# Reading a nanobody interface, mutation by mutation

The target is a DUF4115 domain-containing protein from Sphingobacteriaceae: MPGFVYLPGEKTQMGLPLRITYNDTDLVYQVNTSPINKTTSELEILLNGETITLQKDERSVWIQQGNGPLIDPELAQALGRSVSLRFRM

The starting binder is a nanobody, numbered sequentially along its chain: EVQLVESGGGLVQAGGSLRLSCAASGFTFSSSSYGWYRQAPGKQRVVVASISSSGVTGYANSVKGRFTISRDNAKNTVYLQMNSLKPEDTAVYYCAQATDILQKPIGSWGQGTQVTVSS

Predicted complex (target, then binder):
Amino acid sequence: MPGFVYLPGEKTQMGLPLRITYNDTDLVYQVNTSPINKTTSELEILLNGETITLQKDERSVWIQQGNGPLIDPELAQALGRSVSLRFRM
Amino acid sequence: EVQLVESGGGLVQAGGSLRLSCAASGFTFSSSSYGWYRQAPGKQRVVVASISSSGVTGYANSVKGRFTISRDNAKNTVYLQMNSLKPEDTAVYYCAQATDILQKPIGSWGQGTQVTVSS
């Protein structure tokens, strides 16, 4: 991940690259939503140069909303869970 | 390259139902994820519903509980069952294959299928 710095444990690391392992592949993404807290229900994710909007539904499942390229719904859930854990949502 | 053809649209009164079909031609249908977009006049094309190869589904908040996405791997077809239709559902509906997150798909949209819901 050239040009990026991870700062583990810092509150609200908006704009910094984050990593998730998905299907044995490491992916790098950014969260453009700020602030992130326990009431946040919508995330804007930058992944591979594309903006993806995720919305938490009433069952606390993350689902892709809005425009942008369709991603695997399992990936959408994994991203939402990863952000939720990192930011203690 | 996967070619996707939408069908099943039409004119329906509010409260009615329609079933859209997305016929896929090409290889690897059963290992791929698919979904539906819609585009209302003057608006952006937005995701409506998605289904993974393992059957995990997602729905836009505006259609949840009314629309059901499904797939029939033997027929290489994705369906969108639309119930309790509202005038706000009026749009051209398009199907799409989910992108490979390591590569952007290079593709074009099909013609779509028009759904018109009258009040």

All structures and binding outcomes here are predictions, with no affinity measurements behind them.

## The CDR loops and the target's helix

Suppose a colleague thinks V56K makes the starting nanobody bind more poorly. Do the predictions agree? Yes, predicted binding is far weaker. Binder V56, in CDR2, rests against E74 in a target helix. Lysine might seem a natural partner for glutamate, but the variant has no reliably modelled binding position. A compact side chain may matter more here than complementary charge. The start remains the parent sequence, the best design so far, on which each step builds.

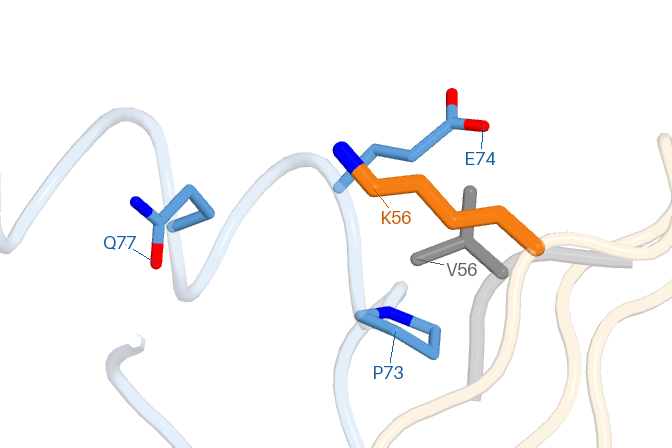
V56K beside target P73, E74 and Q77, with the old side chain gray, the new one orange and target residues blue. Only one of the repeated predictions is pictured each time, with dashes for its possible hydrogen bonds; the text goes by what most predictions agree on, which may be fewer bonds.

Can you tell whether S50M/A98R/I101Y improves affinity? No, predicted affinity drops sharply. In the parent sequence, S50 of CDR2 touches target P73. In CDR3, A98 meets target L70 and I71, while I101 lies against target L27, L47 and L75. All three replacements are larger and may crowd this nonpolar surface, but the complex is too uncertain to single one out.

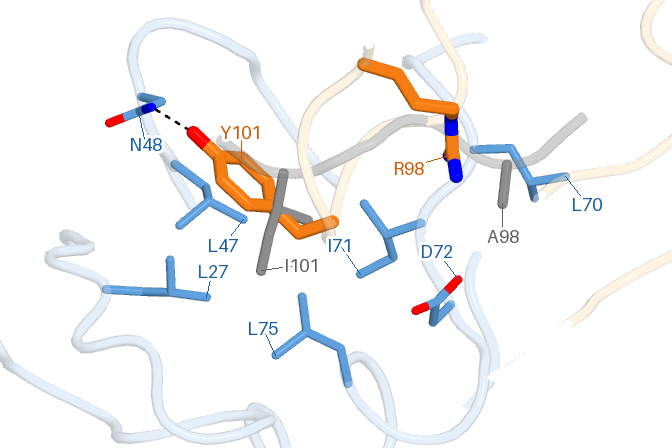
I101Y and A98R with target L27, L47, L70, I71 and L75.

Hypothetically, would S54K/G58M/A98Y make binding worse or better? Far worse, the prediction says, and the binder finds no convincing placement. In CDR2, S54 loses the hydroxyl that hydrogen-bonds to target E74, and G58, which grazes target I63, acquires a long side chain. Binder A98 becomes a bulky aromatic beside target L70 and I71. Any of these could contribute.

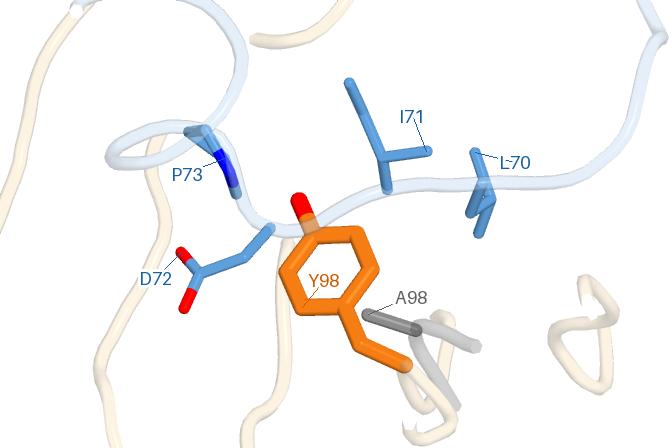
A98Y with target L70, I71, D72 and P73.

Would the nanobody bind better or worse after V56Y? Much worse, as modelled. The valine's contact with target E74 gives way to a complex with no dependable geometry. Tyrosine and lysine differ chemically, yet both reach farther than valine, which suggests that binder position 56 suits a short side chain.

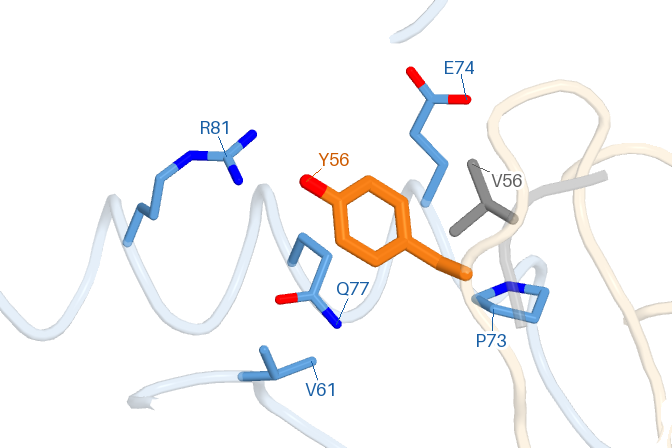
V56Y with target V61, P73, E74, Q77 and R81.

## Along CDR3

Does L102D reduce how well the binder holds the target? Yes, the predicted hold is greatly reduced. Binder L102 only brushes target T25, L27 and N48, and the variant cannot be placed with confidence. A negative charge near nonpolar surface might be costly, although such light contacts do not explain so large a loss.

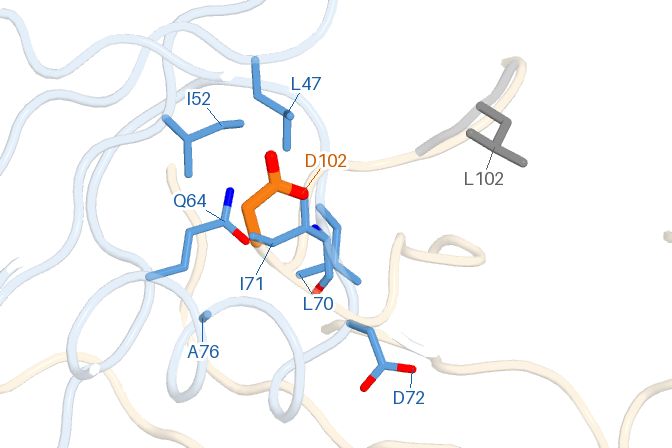
L102D, laid onto the parent sequence's pose, with target L47, L70, I71 and D72.

Does G107N improve binding? Yes, predicted binding improves. Neither glycine nor asparagine at this CDR3 position touches the target consistently at this stage. Elsewhere, the binder's framework adjusts: V46 gains contact with target N67, and V47 trades target L70 for Q65. The benefit may be indirect, perhaps through loop shape. G107N joins the parent sequence.

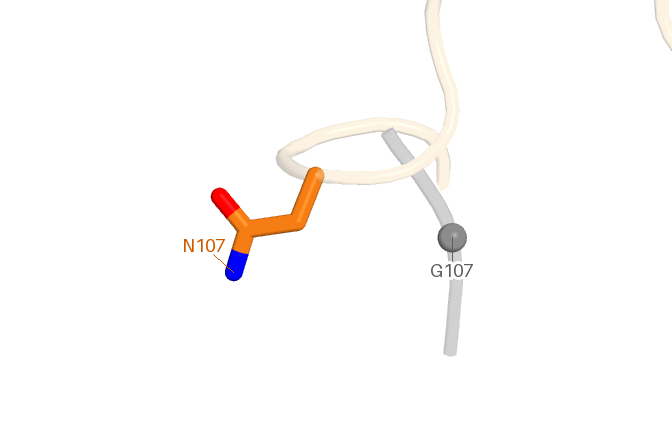
G107N, with the old binder laid onto the new pose and no target residue close enough to draw.

## Around the target's L70 to E74 stretch

Is it true, as your colleague might suspect, that S52A binds more poorly than the parent sequence? Yes, it is predicted to bind far more poorly. Alanine at this CDR2 position touches target P73 just as serine does, but binder V46 loses target N67 and binder Y59 loses its backbone hydrogen bond to target Q65. The hydroxyl may help position the binder, since the local contact alone gives no explanation.

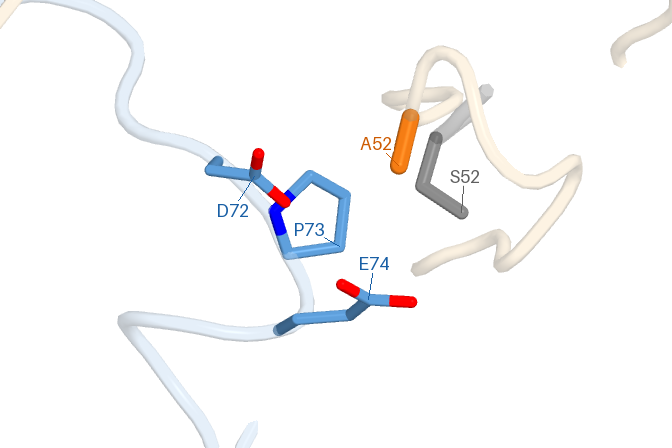
S52A with target D72, P73 and E74.

Would you say Y34F improves affinity? No, computed affinity holds steady. With or without its hydroxyl, this CDR1 ring only skims target L70. Binder P105 gains contact with target E50 while binder V46 loses target N67. The hydroxyl appears dispensable, and the parent sequence stays as it is.

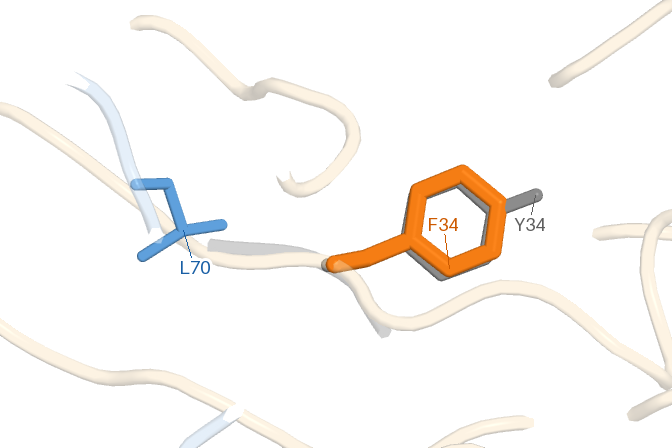
Y34F with target L70.

If we make I51W, does binding get worse or better? Far worse, by prediction. Binder I51, in CDR2, hardly reaches target P73, and the tryptophan variant has no trustworthy bound arrangement. The large ring might disturb the loop that presents binder S50 and S52 to the helix.

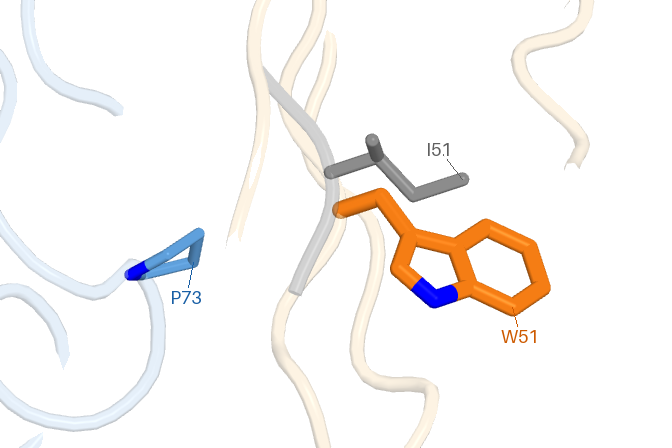
I51W with target P73.

Would the binder fare better or worse after S33A? Better, in the modelled complex. Binder S33, in CDR1, hydrogen-bonds to target D72, whereas alanine simply rests against that residue. Burying a hydroxyl costs it its interactions with water, and this hydrogen bond may not repay the cost. S33A is carried forward alongside G107N.

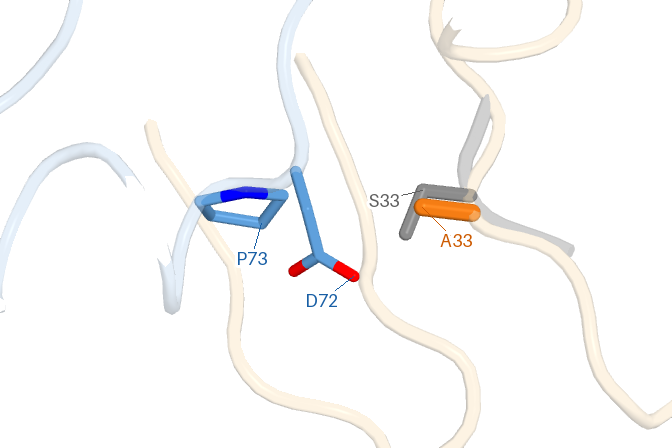
S33A with target D72 and P73.

Might S50L/S52F/A98F loosen the binder's hold? Yes, the expected hold is much weaker. The larger side chains do find partners: binder L50 adds target I63, and F52 adds target Q77. However, the hydrogen bond that binder S52 now makes to target E74 disappears, and F98 meets target P73 instead of L70 and I71. The whole binder shifts, breaking the hydrogen bonds from framework Y37 to the backbone of target G68 and L70. Together, the mutations seem to lever it out of place.

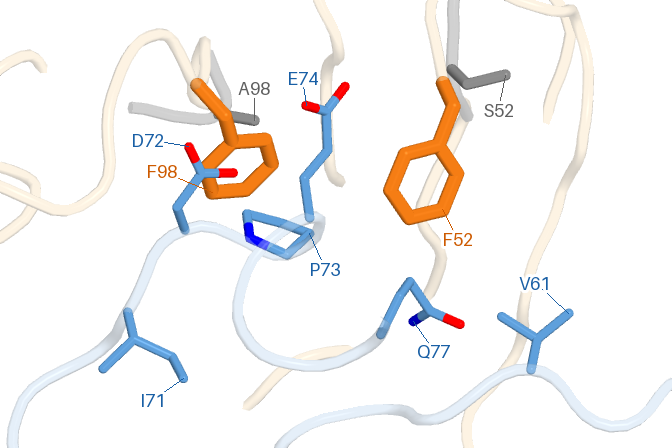
S52F and A98F with target I71, P73, E74 and Q77, the old binder laid onto the new pose.

Does Y34M/D100I strengthen binding? Yes, according to the prediction. Binder M34 stays at the fringe of target L70, and position 100 in CDR3 has no persistent contact before or after. Elsewhere, binder N61 gains a hydrogen bond to target Q65, V47 exchanges target Q64 and Q65 for L70, and L102 loses target T25. This step alone cannot assign the credit, and both mutations enter the parent sequence.

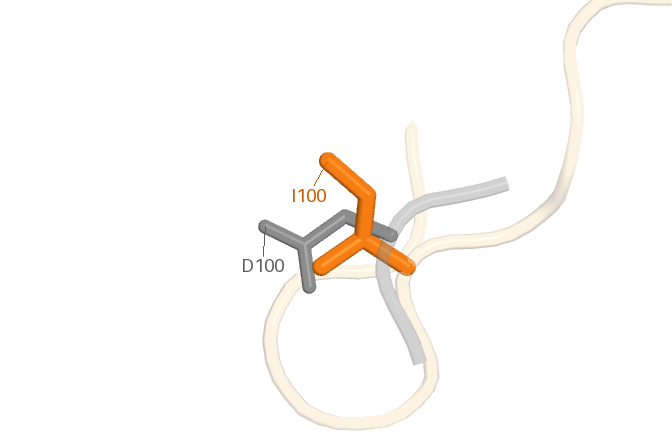
D100I, with no target residue near enough to draw.

A colleague expects A33S/V56R/G58S to bind more poorly. Is that so? Yes, computed binding is far poorer. Binder S33 recovers its hydrogen bond to target D72, R56 lies against target P73 and E74 without forming a salt bridge, and S58 meets target I63 and P73. Meanwhile, binder S52 loses its packing against target E74, and Y59 its backbone hydrogen bond to target Q65. The result fits the earlier preferences for binder A33 and V56, without isolating any mutation.

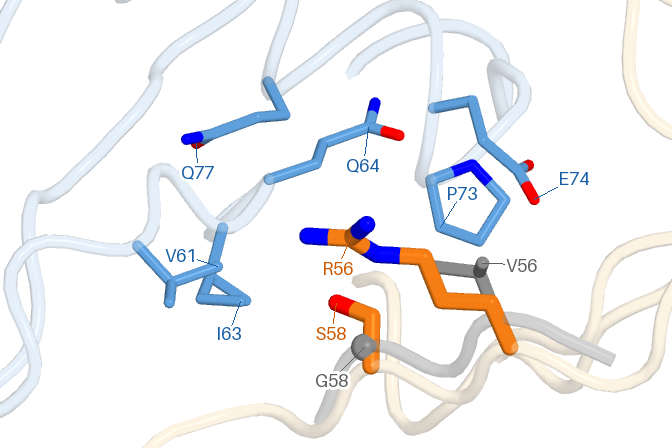
V56R and G58S with target I63, P73 and E74.

What would G35P/S50I/I101L do, worsen binding or improve it? Worsen it greatly, the prediction suggests, leaving no well-defined complex. Proline restricts the backbone at binder G35, a CDR1 residue just within reach of target L70. Isoleucine adds bulk where binder S50 meets target P73, and leucine reshapes binder I101, whose backbone hydrogen-bonds to target N48. Their effects cannot be separated.

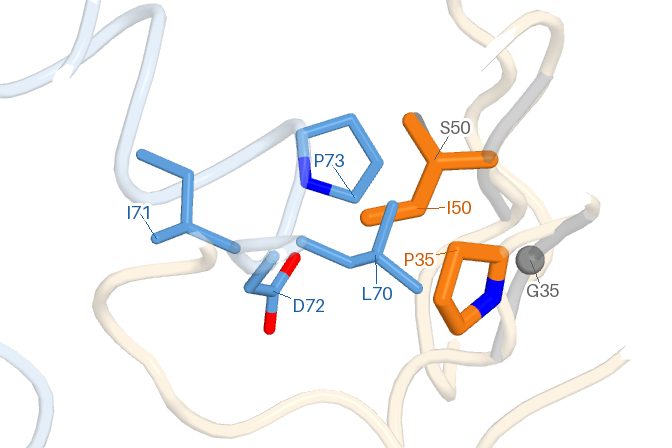
S50I and G35P, laid onto the parent sequence's pose, with target L70, I71, D72 and P73.

Is binding better or worse after A33G/S50T/A98R? Predicted binding is much worse, and the binder's placement is uncertain. Binder A33 loses the methyl group that touches target D72, S50 gains a branch beside target P73, and A98 becomes long and charged beside target L70 and I71. Every step enlarging binder position 50 or 98 has fared badly, though always with other mutations present.

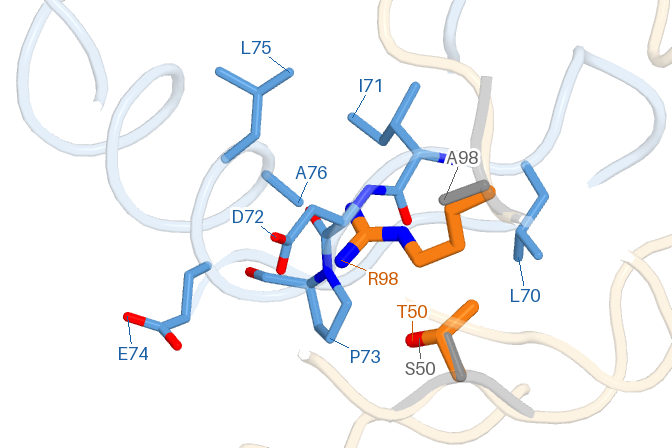
A98R and S50T, laid onto the parent sequence's pose, with target L70, I71, D72 and P73.

## CDR3 and the target's L27 and L47

Do you think I101F/L102Q/P105I reduces the binder's hold? No, the predicted hold becomes firmer. Binder P105 has no lasting contact, but I105 settles against target L27 and L47, nonpolar strand residues well suited to isoleucine. Binder F101 and Q102 make no consistent contacts, so the backbone hydrogen bond from position 101 to target N48 goes. Binder T99 also loses its backbone bond to target L70, while Y37 gains a hydrogen bond to the backbone of target P69. The new packing is a plausible but unisolated cause, and all three mutations are kept.

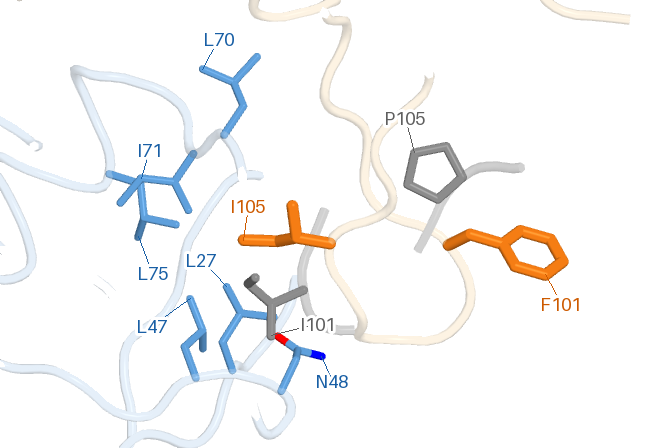
P105I and I101F with target L27, L47, N48 and L70, the old binder laid onto the new pose.

Does G58A/Q103G/K104S improve binding? No, it is predicted to be roughly neutral. Binder A58 makes fuller contact with target I63, while the shortened residues 103 and 104 retain only glancing contact with their target partners, T25 and N48. Binder Q44 loses its hydrogen bond to target N67, and I105 loses target L27. Gains and losses may cancel, and the parent sequence is unchanged.

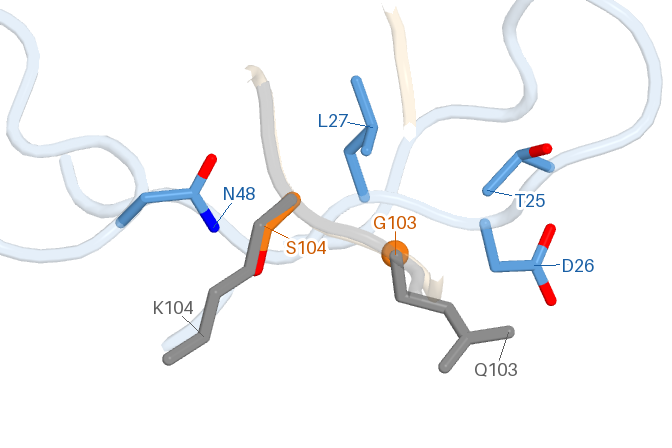
Q103G and K104S with target T25, D26, L27 and N48.

## CDR1 and CDR2 where the target's loop meets its helix

Would you side with a colleague who says S52R weakens binding? The prediction does, by a wide margin. Binder R52 forms a salt bridge with target D72 and still touches P73 and E74. Yet the hydrogen bonds from binder positions 52 and 54 to target E74 are lost, as is the one from binder Y37 to the backbone of target P69. Taken with the alanine and phenylalanine variants, this suggests that position 52 needs to be both small and polar.

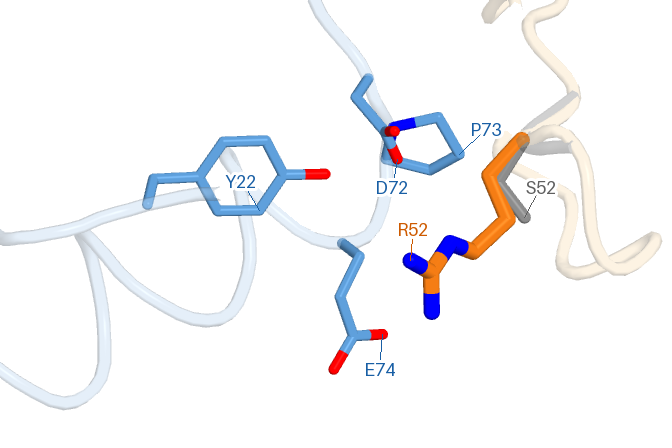
S52R with target Y22, D72, P73 and E74, the old binder laid onto the new pose.

Can you judge whether M34Y raises affinity? It leaves predicted affinity about level. The restored tyrosine, like methionine, scarcely meets target L70. Binder K64 gains a salt bridge with target E58, while the losses include binder S52's hydrogen bond to target E74, so that bond alone probably does not explain serine's value. The parent sequence keeps M34. This tolerance hints that D100I drives the earlier gain from Y34M/D100I, although the surrounding sequence now differs.

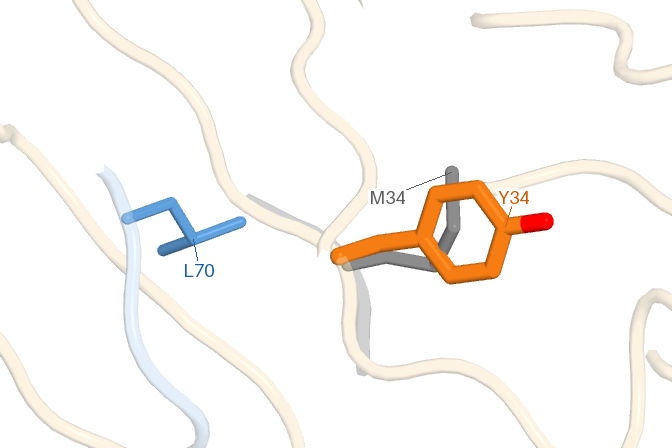
M34Y with target L70.

## The whole interface

The best design carries S33A/Y34M/D100I/I101F/L102Q/P105I/G107N. It is predicted to bind far better than the start, with a confidently modelled interface.

Its sequence is: EVQLVESGGGLVQAGGSLRLSCAASGFTFSSSAMGWYRQAPGKQRVVVASISSSGVTGYANSVKGRFTISRDNAKNTVYLQMNSLKPEDTAVYYCAQATIFQQKIINSWGQGTQVTVSS

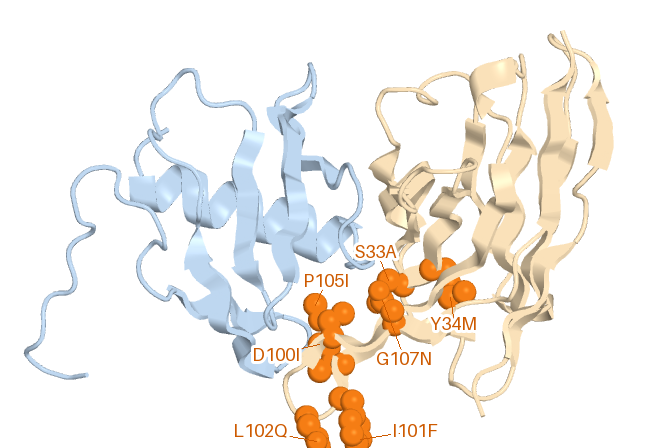
The whole final complex, with the target pale blue, the binder pale orange and side chains that differ from the start as orange spheres.

The predictions favor a binder that lays its framework along the target's Q65 to L70 loop. Binder Y37 hydrogen-bonds to that loop's backbone, Q44 to target N67, and N61 to target Q55 and Q65, while binder V47 pairs backbone to backbone with target G66. No step mutates these positions, so their importance is inferred from contacts alone.

Around target L70 to E74, the predictions favor small binder side chains: alanine at 33 and 98, serine at 50, 52 and 54, and valine at 56. Single mutations support the choices at 33, 52 and 56, while the others rest on combined changes. Binder position 34 accepts tyrosine, phenylalanine or methionine.

In CDR3, the favored design sets nonpolar I100 against target Y22 and T25, and I105 against target L27 and L47. Asparagine is preferred to glycine at binder position 107, where in this design it hydrogen-bonds to the backbone of target L70.

The predictions argue against aspartate at binder position 102, tryptophan at 51, and long or aromatic side chains facing the start of the target's helix, even when a positive charge looks like a match for target D72 or E74.